# Reading a minibinder's interface with an iron chaperone

The binder covered the exposed face of a β-sheet, and the loops around it, on an iron chaperone from the Terrabacteria group. This surface mixed aromatic and aliphatic side chains with small polar ones, and had charged residues along its rim.

Target sequence: MAFYSEFLDQLDNQEHRMVLEKVLDWVSETYPQLGGKIAWKQPMFTDHGTFIIGFSVAKNNFAFTPESVTISKFETQIEKTGYTHTPNIVRVPFDAKIDYELIGKMIEFNIEDKKDYSNFFRK

Starting binder, 69 residues: NEEIERMIRETKERMKEYDRIFEKLIPKAKEAEESDDDSEAHLLLWEIAIIVMQALGSLLSFLKDLLNQ

Predicted complex (target, then binder):
Amino acid sequence: MAFYSEFLDQLDNQEHRMVLEKVLDWVSETYPQLGGKIAWKQPMFTDHGTFIIGFSVAKNNFAFTPESVTISKFETQIEKTGYTHTPNIVRVPFDAKIDYELIGKMIEFNIEDKKDYSNFFRK
Amino acid sequence: NEEIERMIRETKERMKEYDRIFEKLIPKAKEAEESDDDSEAHLLLWEIAIIVMQALGSLLSFLKDLLNQ
Repeated sequence: MAFYSEFLDQLDNQEHRMVLEKVLDWVSETYPQLGGKIAWKQPMFTDHGTFIIGFSVAKNNFAFTPESVTISKFETQIEKTGYTHTPNIVRVPFDAKIDYELIGKMIEFNIEDKKDYSNFFRK
Repeated sequence: NEEIERMIRETKERMKEYDRIFEKLIPKAKEAEESDDDSEAHLLLWEIAIIVMQALGSLLSFLKDLLNQ
């Protein structure tokens, strides 16, 4: 089973669970080279032992972080979606349209930018 | 030597930036907890945890670079 199945099981709202499951399944299927691990009960996708993207959830949104460098690089595109963000995370309302293309671009940027990286997070 | 001094300075600047972020996040986490918004408090703690892990990683990277001098 997927490494994030217990993370999804803690969601009480079935519609929210379905939305987040689709997102996590999409990442896993589109980027099968990514590894998975759990930290603080939250899923992280990794590549060559480096952090690529992590997910969390609140009542009415899920959140993800691709690290601050990547949020900064894609800031204009994030704002066009209507998602809110800090320098450190992006929040996606469960009832919003999911921009898989944008999420994919962030993942792809991190995979390439960190391909020779040896530390888990950027400095 | 000059390289070590640069490494220390850059690491201090990164730690100051992390500290500024904590100063913004901790009051928000307290406010969520006081409002019994447990899911929001949990998400804010997750954001804080990611930043703590990044700061620890930055310190470990600094130590690694120092030992390779």

Every structure and binding effect described here was predicted by computation, and none was measured.

At the start, the binder's second helix made most of the contacts. Its L43 and W46 lay on the sheet, while I50, M53 and Q54 met the loop bearing target F121. Salt bridges joined binder E40 to target R91 and binder D65 to target K123. Substitutions always refer to the binder, and each mutant was built on, and compared with, the current lead, the best design up to that point.

## 1. E40V+L43T+W46H

This mutant ranked far worse. E40 had paired with target R91, while L43 and W46 had covered the sheet around target V57 and F55. No reliable pose emerged, plausibly because a charge pair and much hydrophobic surface were removed together.

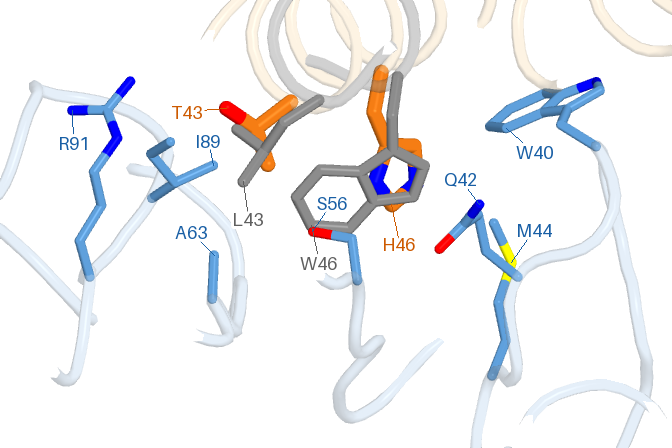
W46H and L43T near target Q42, S56, A63 and I89, with old side chains gray, new ones orange and target residues blue. Only one of the repeated predictions is pictured each time, with dashes for its possible hydrogen bonds; the text follows the consensus of the predictions, so the two can differ.

## 2. E47V+I50T+M53R

Predicted affinity fell sharply, and the binder could not be placed with confidence. E47 had hydrogen-bonded to target T86, and I50 and M53 had rested against target F121. Valine cannot make that bond, and the more polar threonine and arginine may have suited the aromatic patch poorly.

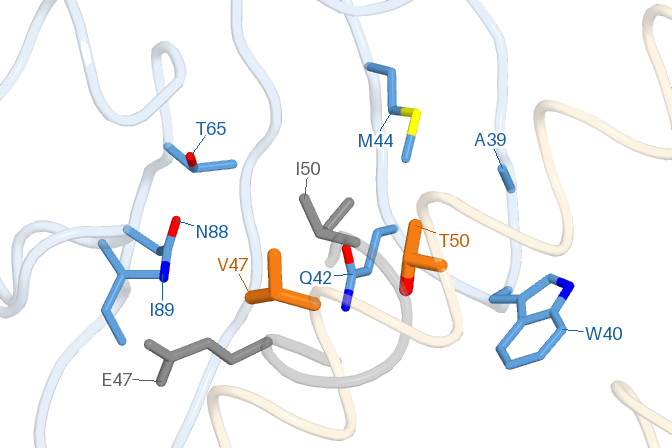
I50T and E47V beside target W40, T65, N88 and I89.

## 3. D19S+D37P+W46F

This combination was predicted to bind better and became the current lead. F46 kept most of the tryptophan's sheet contacts with a smaller ring. S19 hydrogen-bonded to target W40, where D19 had made no lasting contact, and P37 grazed target K59. Binder F22 and E23 also reached target W40, drawing the first helix into the interface. No substitution could be credited alone.

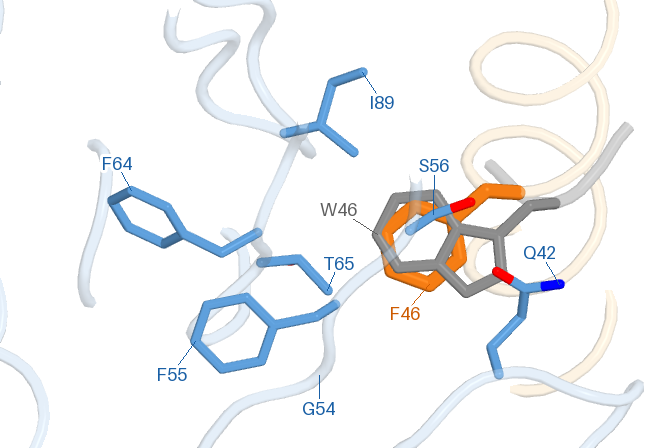
W46F among target Q42, F55, S56, T65 and I89.

## 4. F46W+I50M+Q54E

The mutant ranked much worse and gave no trustworthy pose. In the current lead, F46 sat on the sheet, I50 against target W40 and T65, and Q54 against target F121. Tryptophan had been accommodated in the starting design, so its bulk alone was an incomplete explanation.

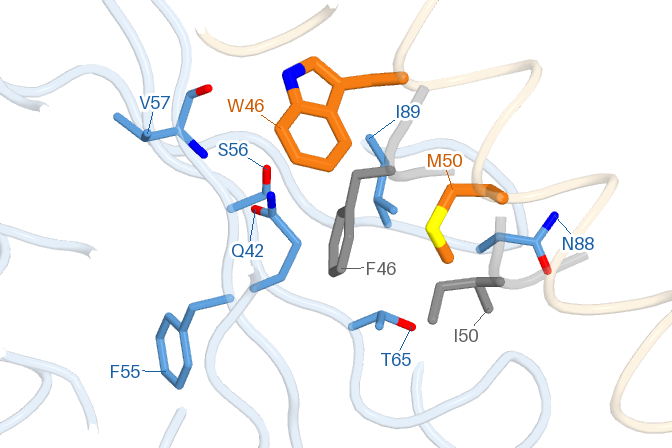
F46W and I50M, laid onto the earlier design's pose, near target Q42, F55, T65 and I89.

## 5. Q54E

With this single substitution, predicted affinity decreased. Glutamine had leaned on target F121, whereas glutamate hydrogen-bonded to target S68 and lay close to target E67. Repulsion between the carboxylates, and the lost aromatic contact, probably outweighed the new bonds.

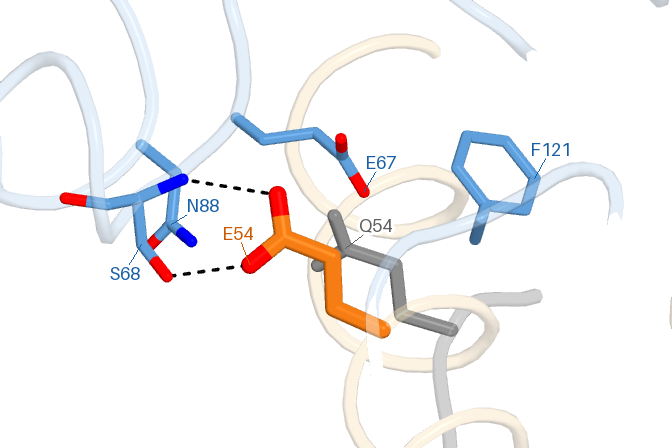
Q54E with target E67, S68, N88 and F121.

## 6. E23F+E47L+I50F

These substitutions were predicted to bind far worse, with no dependable pose. E23 had touched target W40 and K41, E47 had bonded to target T86, and I50 had fitted against target W40 and T65. Extra hydrophobic bulk apparently did not make up for the polar groups it replaced.

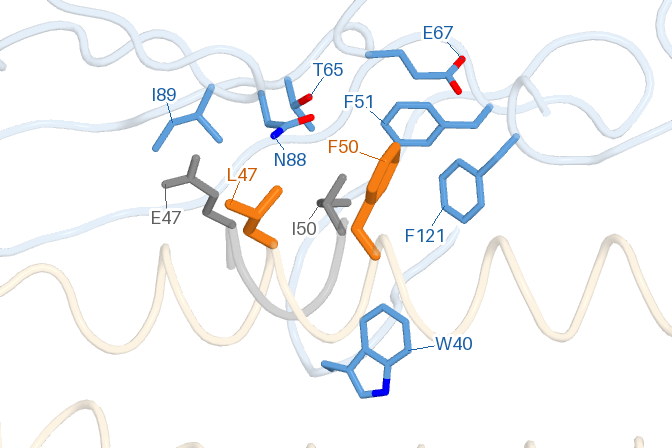
I50F and E47L near target W40, T65, N88 and F121.

## 7. I26F

Predicted affinity rose, and F26 was carried forward. Isoleucine, on the first helix, had touched target K41; phenylalanine instead lay against target W40 and Q42. A broad, flat ring probably complements the tryptophan better than a branched chain does. Binder H42 also exchanged its hydrogen bond with target Q42 for one with target S56.

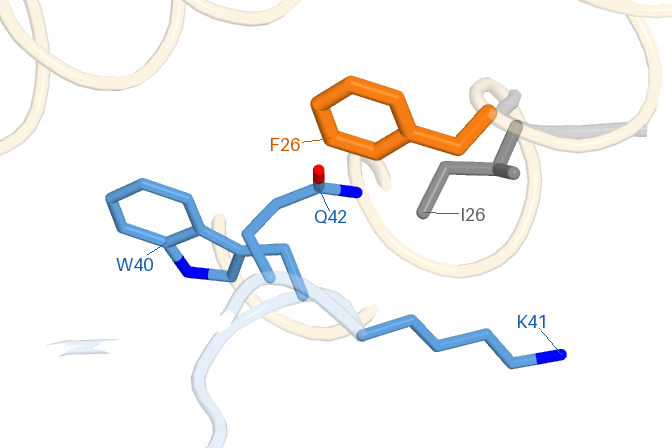
I26F next to target W40, K41 and Q42.

## 8. F26L+P37D+E40P

The design ranked far worse than the current lead. L26 still touched target W40 but not Q42, and D37 lost the proline's faint contact. In the binder's loop, P40 could make neither the salt bridge to target R91 nor the hydrogen bond to target N61. Any of these losses could have contributed.

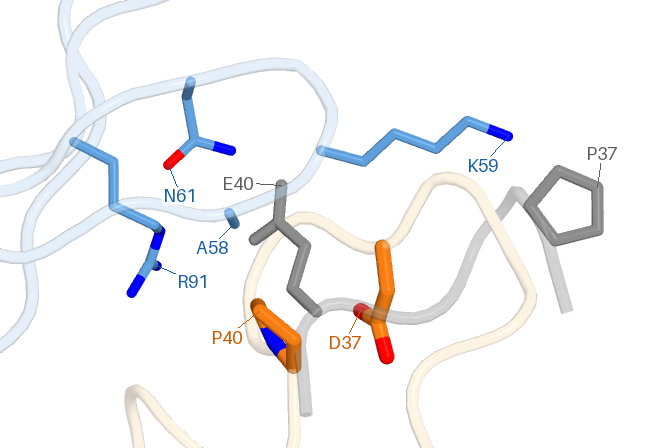
E40P and P37D near target A58, K59, N61 and R91.

## 9. E40I+I50V+S61I

Predicted affinity decreased greatly. I40 only brushed target R91, leaving the salt bridge broken, and the shorter V50 scarcely reached target W40 and T65. I61 touched target N119 but lacked serine's hydrogen bond to it. The mutant seemed to weaken polar anchors and central packing at once.

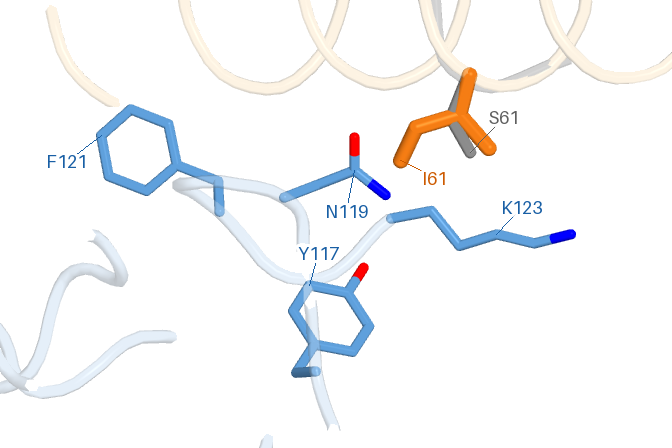
S61I beside target Y117, N119, F121 and K123.

## 10. L44E+I50L+G57S

This mutant ranked better and took over as the current lead. L50 kept isoleucine's partners, target W40 and T65, and S57 reached target F121, which glycine had not. Position 44 stayed clear of the target before and after. The added contact may have helped, as may leucine's and serine's greater helix propensity than the residues they replaced, but these effects were not separated.

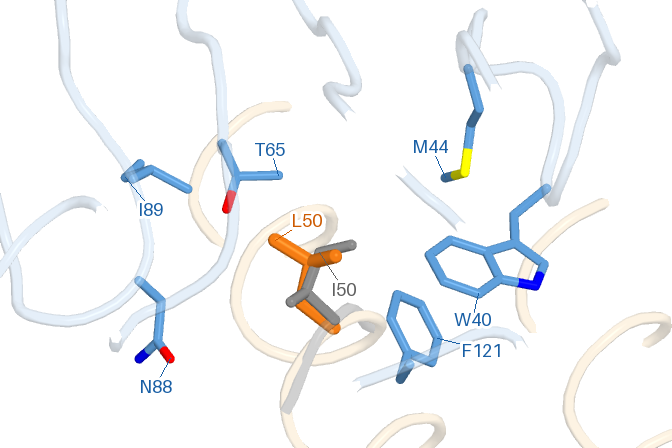
I50L among target W40, M44, T65 and F121.

## 11. Q54E

On the new background, this substitution was again predicted to bind worse. This time E54 retained glutamine's contact with target F121, yet still sat near target E67. That made charge repulsion the likelier common cause.

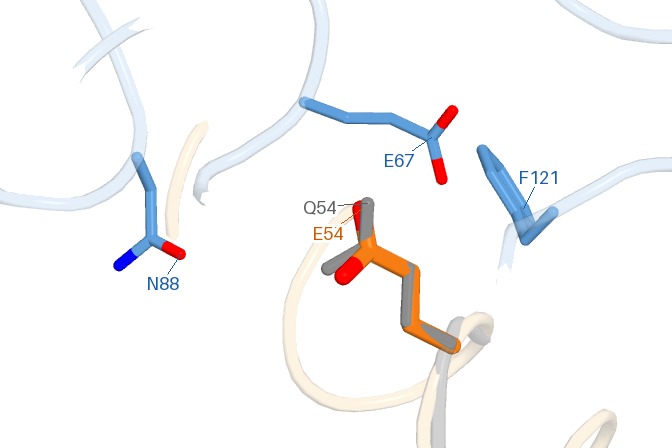
Q54E with target E67, N88 and F121.

## 12. E5R+L50F+I51A

Predicted affinity fell steeply. F50 left target W40 and reached target F51, E67 and F121, while A51 lost a marginal contact with target N88. Position 5 never engaged the target. Binder E47 also lost its hydrogen bond to target N88, so the larger ring may have unsettled its surroundings.

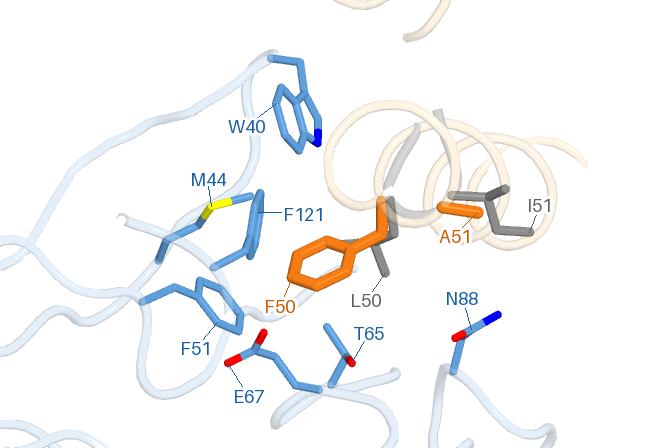
L50F and I51A near target W40, F51, T65, N88 and F121.

## 13. L50F+I51A+Q54E

This set ranked worse. F50 kept leucine's partners and added target M44, F51 and F121, while A51 still grazed target N88. E54 moved from target F121 to E67 and S68, and binder K30 lost its salt bridge to target D12. Wider packing brought no net benefit alongside the already unfavorable Q54E.

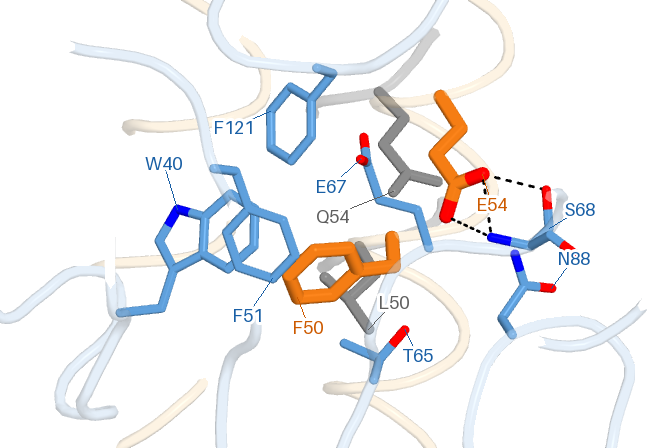
L50F and Q54E among target W40, F51, E67, S68 and F121.

## 14. L50F+Q54E+K64E

Predicted affinity decreased. F50 again spread toward target M44 and F51, and E54 bonded to target S68 and N88. E64 hydrogen-bonded to target N119, which lysine had only skimmed. These gains did not explain the outcome; the glutamate beside target E67 and the renewed loss of binder K30's salt bridge might.

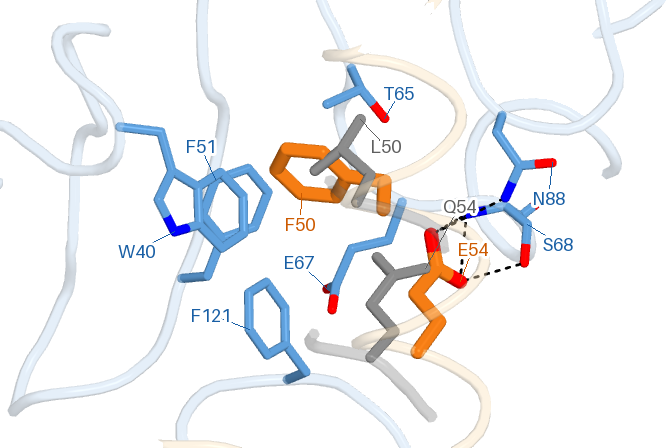
L50F and Q54E with target T65, E67, S68 and N88.

## 15. K30E+L50F+Q54E

The mutant was predicted to bind much worse. F50 and E54 sat largely as in the previous mutant, with E54 near the like charge of target E67. Reversing the charge at position 30 traded a salt bridge with target D12 for one with target K41. The steeper decline suggested a poor trade, although K30E was never tested alone.

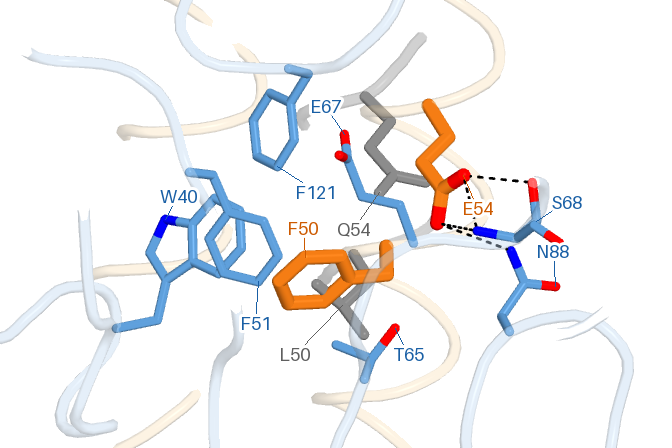
L50F and Q54E near target W40, F51, E67 and F121.

## 16. F26I+Q54E+D65E

This mutant ranked far worse. I26 touched target W40 but not Q42, E54 again approached target E67, and E65 lost the aspartate's salt bridge to target K123. The decline exceeded that for Q54E alone, implicating the lost ring, the lost bridge or both.

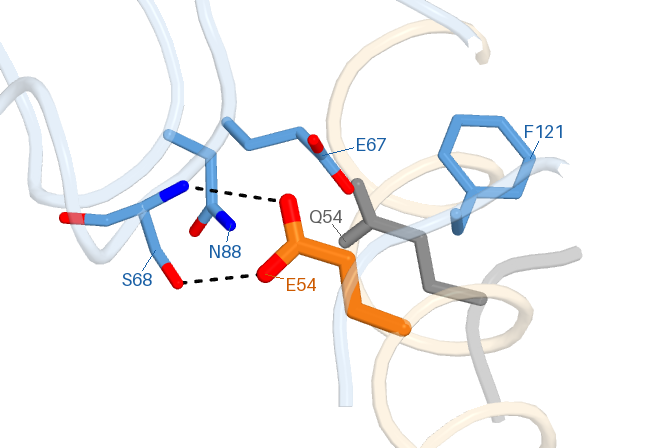
Q54E beside target E67, S68, N88 and F121.

## 17. F26W+L50N+S57Y

Predicted affinity fell. W26 left target W40 for target Q10, K41 and V57, and polar N50 made only slight contact with target Q42 and T65. Y57 kept target F121 and added F120. Binder S19 also lost its hydrogen bond to target W40, so poorer coverage of that tryptophan was a plausible cause.

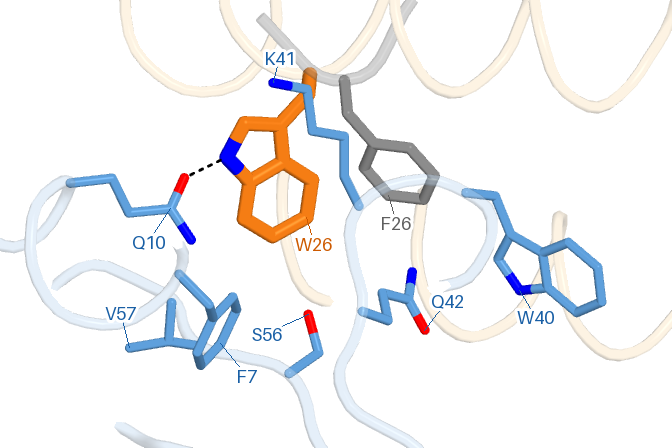
F26W among target Q10, W40, K41, Q42 and V57.

## What the target wants from a binder

The best design was mutant 10, carrying D19S+I26F+D37P+L44E+W46F+I50L+G57S. It ranked far better than the start, and its interface was modelled with confidence.

Final sequence: NEEIERMIRETKERMKEYSRIFEKLFPKAKEAEESDPDSEAHLELFEIALIVMQALSSLLSFLKDLLNQ

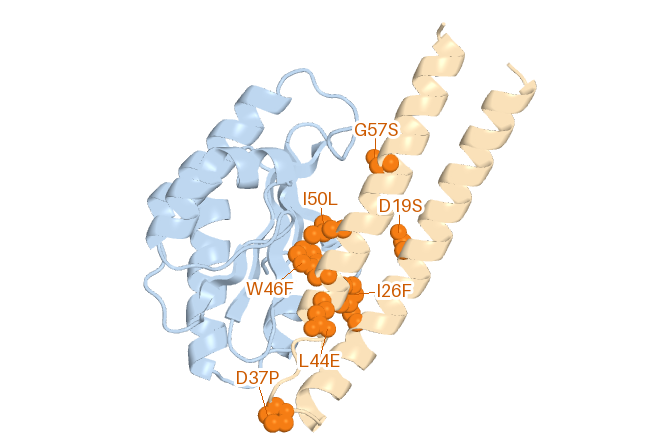
The final complex, with the target pale blue, the binder pale orange and side chains that differ from the start as orange spheres.

The predictions favored surrounding target W40 from both helices, with binder S19 supplying a hydrogen bond and F22, F26, A49, L50 and M53 supplying packing. Phenylalanine at 26 was the only gain shown by a single substitution. On the sheet they favored leucine at binder position 43 and phenylalanine at 46, with a medium aliphatic side chain at 50. Neutral binder Q54 and small S57 suited target F121.

At the rim, the favored design paired binder E40 with target R91, binder K30 with target D12 and binder D65 with target K123. Binder E47 hydrogen-bonded to target T86 and N88, and binder S61 to target N119.

The clearest thing to avoid was glutamate at binder position 54, beside target E67. The predictions also disfavored mutants that removed the rim's polar partners or put smaller, polar or aromatic residues at 50, though those substitutions always came with others.